# A nanobody against a heavy-metal-associated domain

A phenylalanine lies on a β-strand near the end of this target, a heavy-metal-associated domain-containing protein from Bacillota. It was the only aromatic residue in a site that also offered methionines, lysines and small polar side chains. The binder was a 123-residue nanobody.

Target sequence: MKKLMIMLGNLNCPTCASKVETALARMDGIGSAKVSFGSGVLNIEYDESKVSEERIKQAINRFGVEVTGIFPGKQG

Starting binder: QVQLVESGGGLAQAGGSLRLSCAASGRTISDFILAWFRQPPGKEREFVAAGFWSDGSTYYADSVKGRFTISRDNAKNTVYLQMNSLKPEDTAVYYCAAADESDDGPYYEFDYWGQGTQVTVSS

All structures and effects on binding described here came from computational prediction, not laboratory measurement. Residues are numbered sequentially along each chain, without an antibody numbering scheme.

At the outset, the binder's second recognition loop (CDR2) and framework residue Phe47 gathered around target Phe71, while its third loop (CDR3) reached from target Ser36 to Lys74. Each step altered the working design, the best obtained up to then.

## Step 1: Phe52Tyr, Asp104Glu and Tyr108Asp

Binder Phe52, in CDR2, rested on target Phe71. In CDR3, Asp104 grazed target Lys74, and Tyr108 covered target Met5, Gly73 and Lys74. With the three substitutions, predicted binding went down sharply. No reliable arrangement of the complex emerged, so the loss could not be traced to particular contacts.

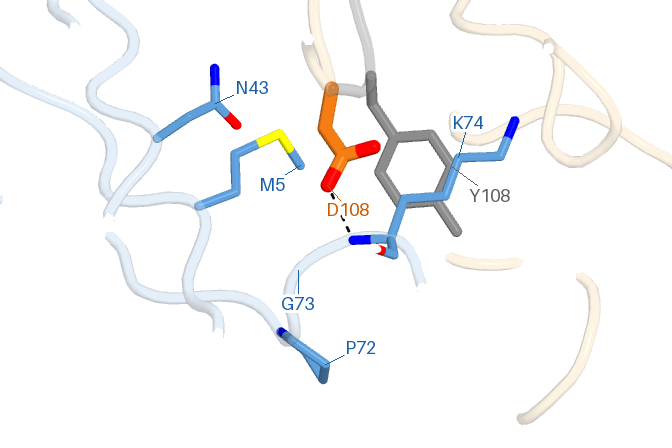
Tyr108Asp is shown near target Met5, Gly73 and Lys74, with the old side chain gray, the new one orange and target residues blue. Throughout, dashed lines are the polar contacts of just the one model drawn; a bond that most other predictions lack is treated as absent in the text.

## Step 2: Tyr107Phe

This substitution removed the hydroxyl from CDR3 Tyr107, which lay against target Asn43. Computationally, the variant bound comparably to the working design and was not adopted. Phenylalanine touched target Lys34 and Asn43, suggesting that the ring sufficed.

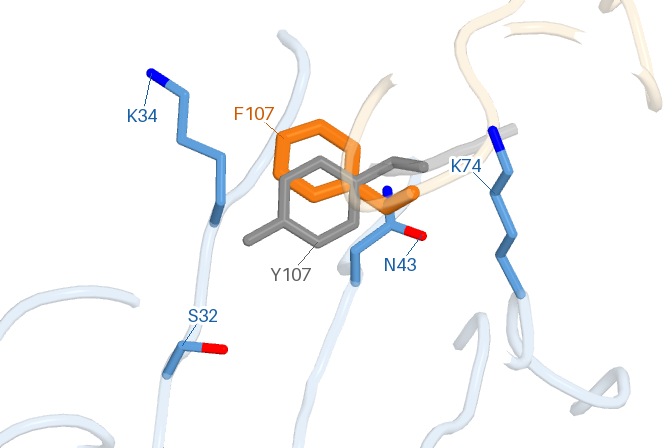
Tyr107Phe is shown with target Ser32, Lys34 and Asn43.

## Step 3: Ala50Leu, Asp104Leu and Tyr108Glu

Leucines replaced CDR2 Ala50, which touched target Phe71, and CDR3 Asp104, near target Lys74, while glutamate replaced the tyrosine over target Met5. The substitutions greatly reduced predicted affinity. The binder could not be placed with confidence. A charge beside the nonpolar methionine was a possible cause, though not an isolated one.

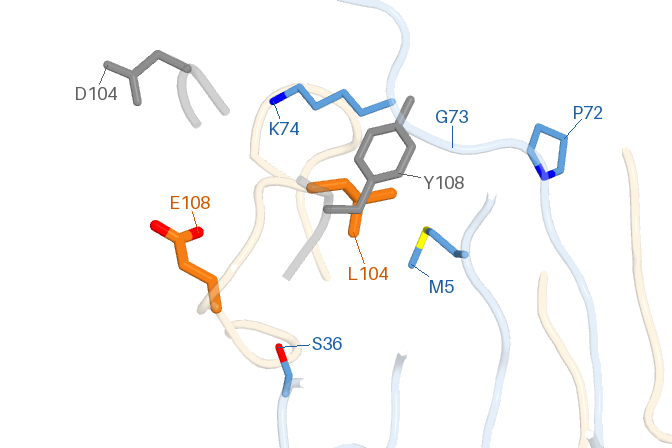
Tyr108Glu and Asp104Leu are laid onto the earlier design's pose near target Met5 and Lys74.

## Step 4: Asp104Glu and Gly105Thr

In CDR3, Asp104 skirted target Lys74, and Gly105 formed a backbone hydrogen bond with it. In the model, the substitutions seemed inconsequential for binding, and neither was kept. Binder Thr105 preserved that bond and also engaged the lysine through its side chain, binder Asp103 gained a salt bridge to it, and Glu104 made no lasting contact. Such polar bonds may only have repaid the cost of displacing water.

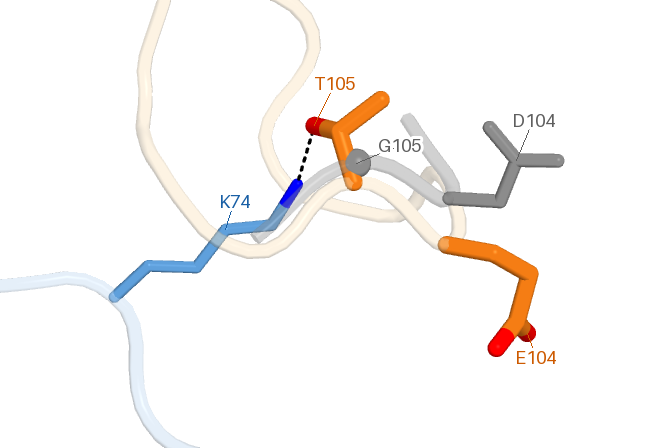
Gly105Thr and Asp104Glu are shown with target Lys74.

## Step 5: Glu101Asp, Tyr107Phe and Phe110Pro

Binder Glu101 brushed target Lys74, while binder Tyr107 and Phe110 leaned on target Asn43 and Val41, respectively. The variant was predicted to lose much affinity, and it yielded no dependable complex. Since Tyr107Phe alone had been neutral, suspicion fell on the others, especially proline, which removes an aromatic ring and constrains the backbone.

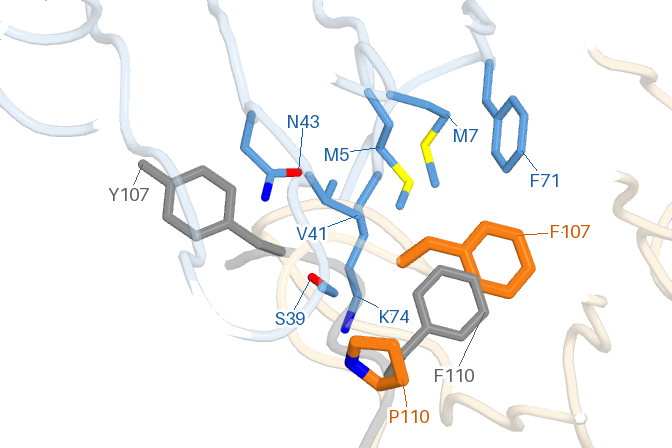
Tyr107Phe and Phe110Pro are laid onto the earlier design's pose near target Val41 and Asn43.

## Step 6: Tyr59Phe, Gly105Phe and Tyr107Phe

Phenylalanine replaced CDR2 Tyr59, which lay on target Phe71 and Pro72, and the CDR3 glycine and tyrosine that met target Lys74 and Asn43. Computed binding went down. All three positions kept their contacts, and others appeared at target Met7 and Asn43, so the contacts did not explain the decline.

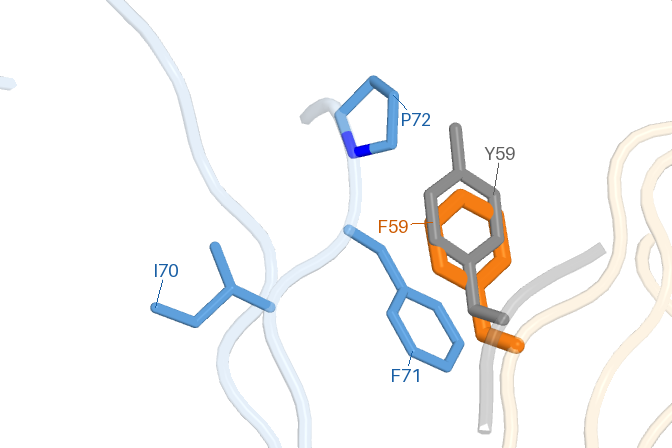
Tyr59Phe is shown with target Ile70, Phe71 and Pro72.

## Step 7: Tyr108Arg

Arginine replaced the binder's ring over target Met5, Gly73 and Lys74. Computationally, this variant bound less favorably than the working design. Its placement was uncertain, but the lone substitution suggested that a charged group was poorly suited to the surface around target Met5.

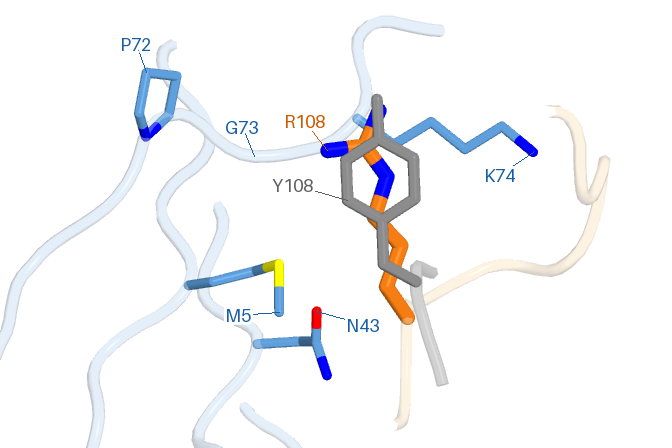
Tyr108Arg is shown with target Met5, Gly73 and Lys74.

## Step 8: Tyr59Val, Tyr107Asp and Tyr108Trp

These binder tyrosines had rested, in order, on the patches around target Phe71, Asn43 and Met5. The substitutions reduced modelled affinity. Binder Val59 touched target Gly69 and Phe71, binder Asp107 formed a salt bridge with target Lys3, and tryptophan retained its predecessor's contacts. Lost ring surface at binder position 107 may have outweighed the salt bridge, but no substitution could be singled out.

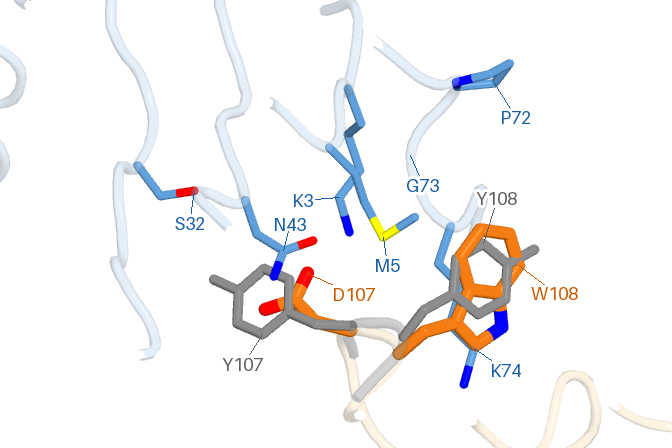
Tyr108Trp and Tyr107Asp are shown with target Lys3, Met5 and Asn43.

## Step 9: Phe52Arg

Binder Phe52, whose ring lay on target Phe71, became a flexible, positively charged arginine. In the prediction, this seemed favorable to binding, and it entered the working design.

Arg52 itself only grazed target Pro72. In CDR3, however, Asp100 gained a backbone hydrogen bond and Asp103 a salt bridge to target Lys74, while the backbone of binder Tyr108 bonded to target Asn43. The benefit was probably indirect, arising from how that loop settled.

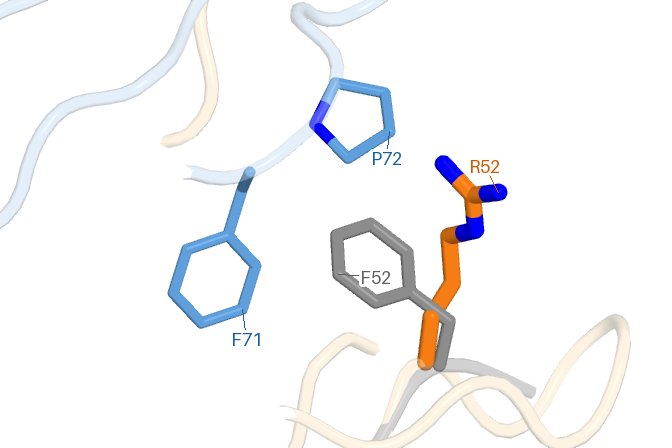
Phe52Arg is shown with target Phe71 and Pro72.

## Step 10: Tyr107Phe

Binder Tyr107, still against target Asn43, lost its hydroxyl in the new background. The variant was expected to keep about the same affinity and was not retained. The ring stayed on the asparagine, and the backbone of binder Pro106 bonded to target Lys3. Again the hydroxyl appeared dispensable.

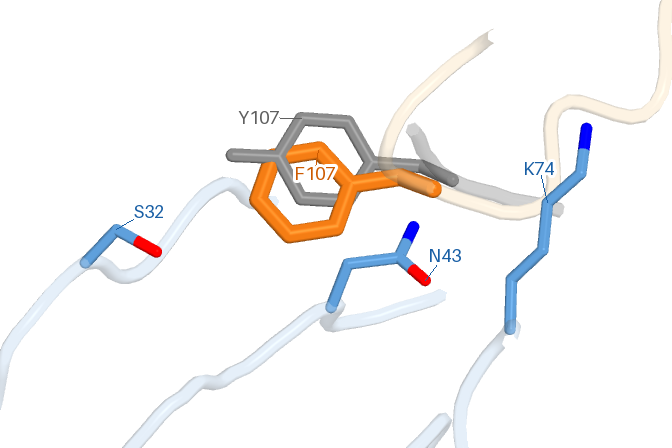
Tyr107Phe is shown with target Ser32, Asn43 and Lys74.

## Step 11: Pro106Lys and Tyr108Lys

Lysines replaced binder Pro106, which lightly touched target Lys3 and Lys74, and binder Tyr108, over target Met5, Gly73 and Lys74. Predicted binding went down. The binder shifted: its Lys106 found no stable partner, and its Lys108 kept only target Met5 and the backbone bond to Asn43. Added positive charge plausibly suited this lysine-bearing surface poorly.

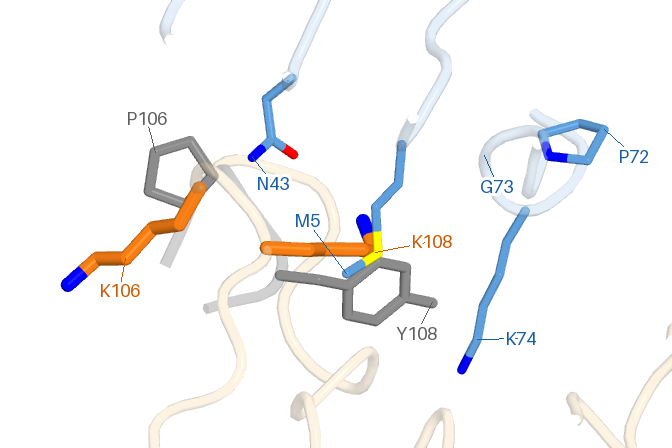
Tyr108Lys and Pro106Lys are shown with target Met5, Asn43 and Lys74.

## Step 12: Ala50Val and Tyr108Ala

Binder Ala50, against target Phe71, grew to valine, while the tyrosine over target Met5 shrank to alanine. Computationally, the variant bound more favorably than the working design and replaced it.

Binder Val50 reached target Met7 as well as Phe71, and binder Ala108 kept just the backbone bond to target Asn43. The binder's Ile33 now met target Met5, and its Arg52 lay on target Phe71 and bonded to the Pro72 backbone, although binder Phe47 and Tyr59 left that ring. The pair may have allowed closer nonpolar packing; their separate contributions were unknown.

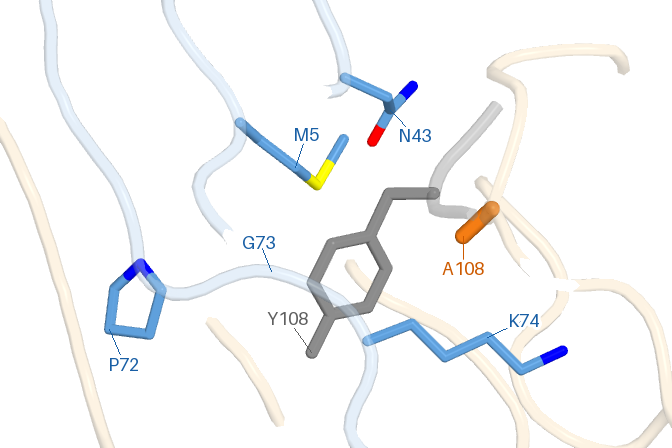
Tyr108Ala is shown with target Met5, Asn43 and Lys74.

## Step 13: Gly51Lys

Gly51, in CDR2, made only glancing contact with target Phe71. The substitution reduced predicted affinity. Lysine touched the ring no more closely, while binder Arg52 lost a hydrogen bond to the target Gly73 backbone. Binder Asp103 and Gly105 also lost their respective salt bridge and backbone bond to target Lys74. The added bulk probably disturbed both loops.

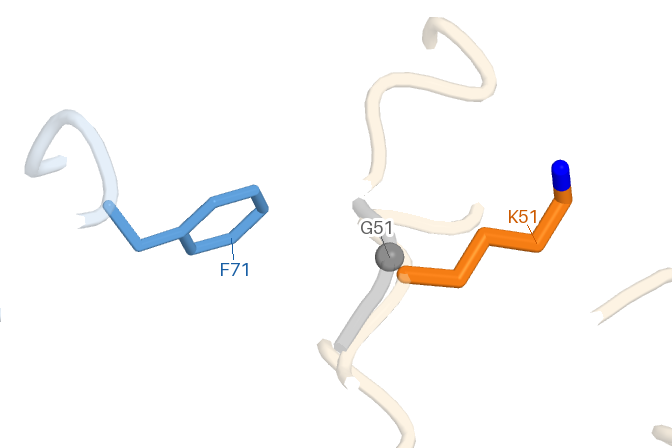
Gly51Lys is shown with target Phe71.

## Step 14: Ser57Asp and Gly105Pro

CDR2 Ser57 lay against target Phe71, and the backbone of binder Gly105 bonded to target Lys74. In the model, the pair seemed highly unfavorable to binding. Aspartate stayed on the ring, but binder positions 103 and 105 lost their backbone bonds to the lysine. Either a charge against an aromatic surface or proline's rigidity and missing amide hydrogen could have been responsible.

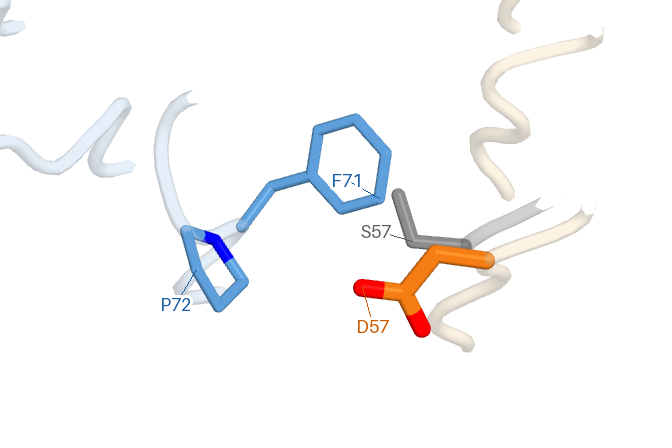
Ser57Asp is shown with target Phe71 and Pro72.

## Step 15: Pro106Gly and Tyr107Arg

Binder Pro106 skimmed target Lys3 and Lys74, while binder Tyr107 now bonded to target Ser32 and covered Lys34 and Asn43. The variant was predicted to lose a great deal of affinity. Glycine made only faint contacts, arginine retained only target Asn43, and binder Ile33 left target Met5. A looser loop and a positive charge near target Lys34 were both plausible causes.

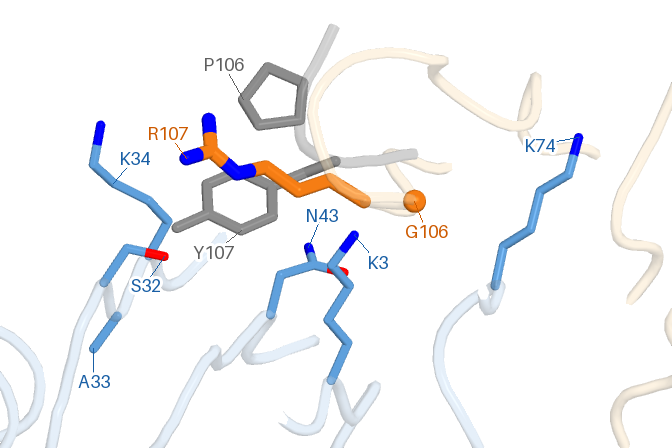
Tyr107Arg and Pro106Gly are shown with target Lys3, Ser32, Lys34 and Asn43.

## Step 16: Tyr59Leu, Gly105Ser and Tyr107Phe

Binder Tyr59 now rested on target Gly69 and Ile70. The binder's Gly105 held target Lys74, and its Tyr107 met target Ser32, Lys34 and Asn43. With these substitutions, computed binding went up, and all three were carried forward.

Leucine added target Phe71, serine preserved the backbone bond, and phenylalanine extended onto target Ile44 and Glu45. The backbone of binder Pro106 also bonded to target Lys3. Broader packing likely helped, although Tyr107Phe alone had been neutral in earlier backgrounds and the credit belonged to the set.

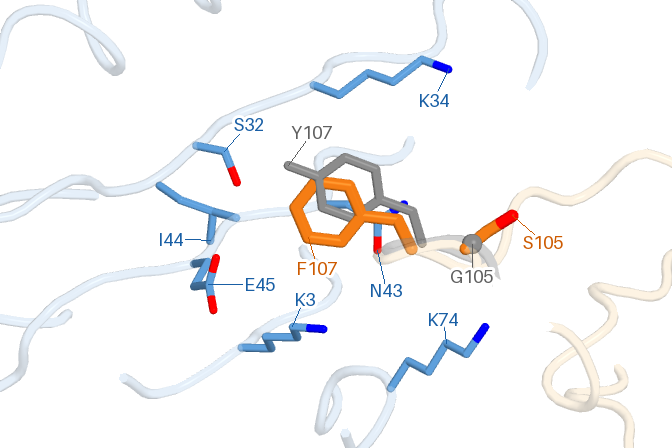
Tyr107Phe and Gly105Ser are shown with target Lys34, Asn43, Ile44, Glu45 and Lys74.

## Step 17: Pro106Ser and Glu109Lys

Binder Pro106 held target Lys3 through its backbone, while CDR3 Glu109 formed a salt bridge with target Lys34 and a hydrogen bond with Ser36. Computationally, the variant bound less favorably than the working design. Both new residues made only marginal contacts, and binder Asp103 lost its bonds to target Lys74. Charge reversal probably turned attraction into repulsion, though losing proline may also have mattered.

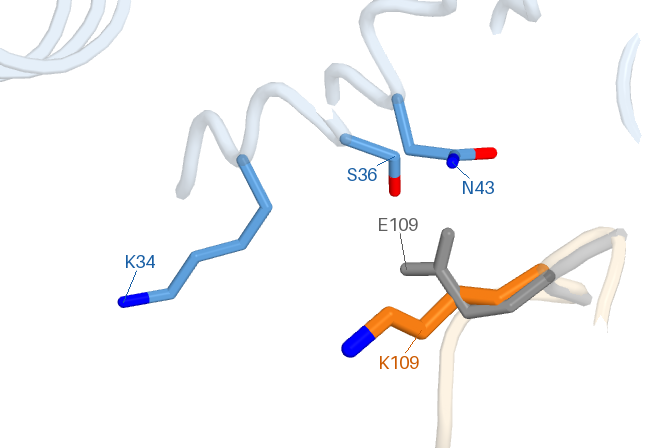
Glu109Lys is shown with target Lys34, Ser36 and Asn43.

## The resulting design

The best design came from step 16 and carried Ala50Val, Phe52Arg, Tyr59Leu, Gly105Ser, Tyr107Phe and Tyr108Ala. Its predicted binding was far better than that of the starting binder, and its interface was modelled with confidence.

Final binder: QVQLVESGGGLAQAGGSLRLSCAASGRTISDFILAWFRQPPGKEREFVAVGRWSDGSTLYADSVKGRFTISRDNAKNTVYLQMNSLKPEDTAVYYCAAADESDDSPFAEFDYWGQGTQVTVSS

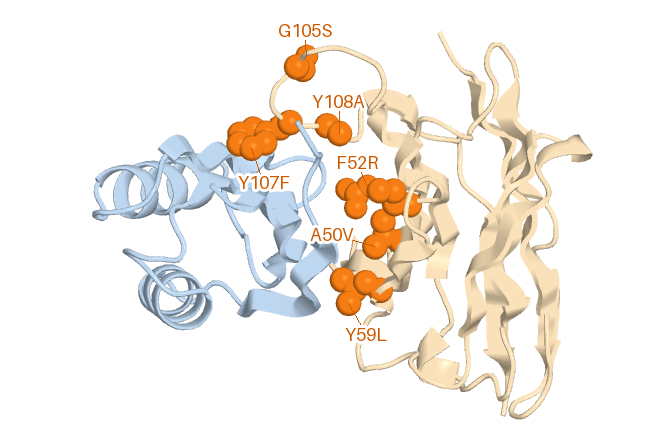
The final complex is shown with the target pale blue, the binder pale orange and the side chains that differ from the start as orange spheres.

## What the predictions favored

Around target Met5, Met7 and Phe71, the predictions favored nonpolar packing from binder Ile33, Phe47, Val50, Leu59 and Phe110. Binder Arg52, the only substitution to improve the design on its own, ultimately lay on target Phe71 and bonded to the adjoining backbone.

In CDR3, they favored an aromatic ring at position 107 over target Asn43, and acidic residues at 103 and 109 facing target Lys74 and Lys34. Small residues at binder positions 105 and 108, with proline at 106, supported backbone bonds to target Lys74, Asn43 and Lys3, although Ala108 was tested only alongside Val50.

The predictions argued against a charge at binder position 108 and lysine at 51. Less certainly, because the substitutions came in groups, they disfavored a charge at 57 or 107, charge reversal at 109, proline at 105 or 110, and removal of Pro106.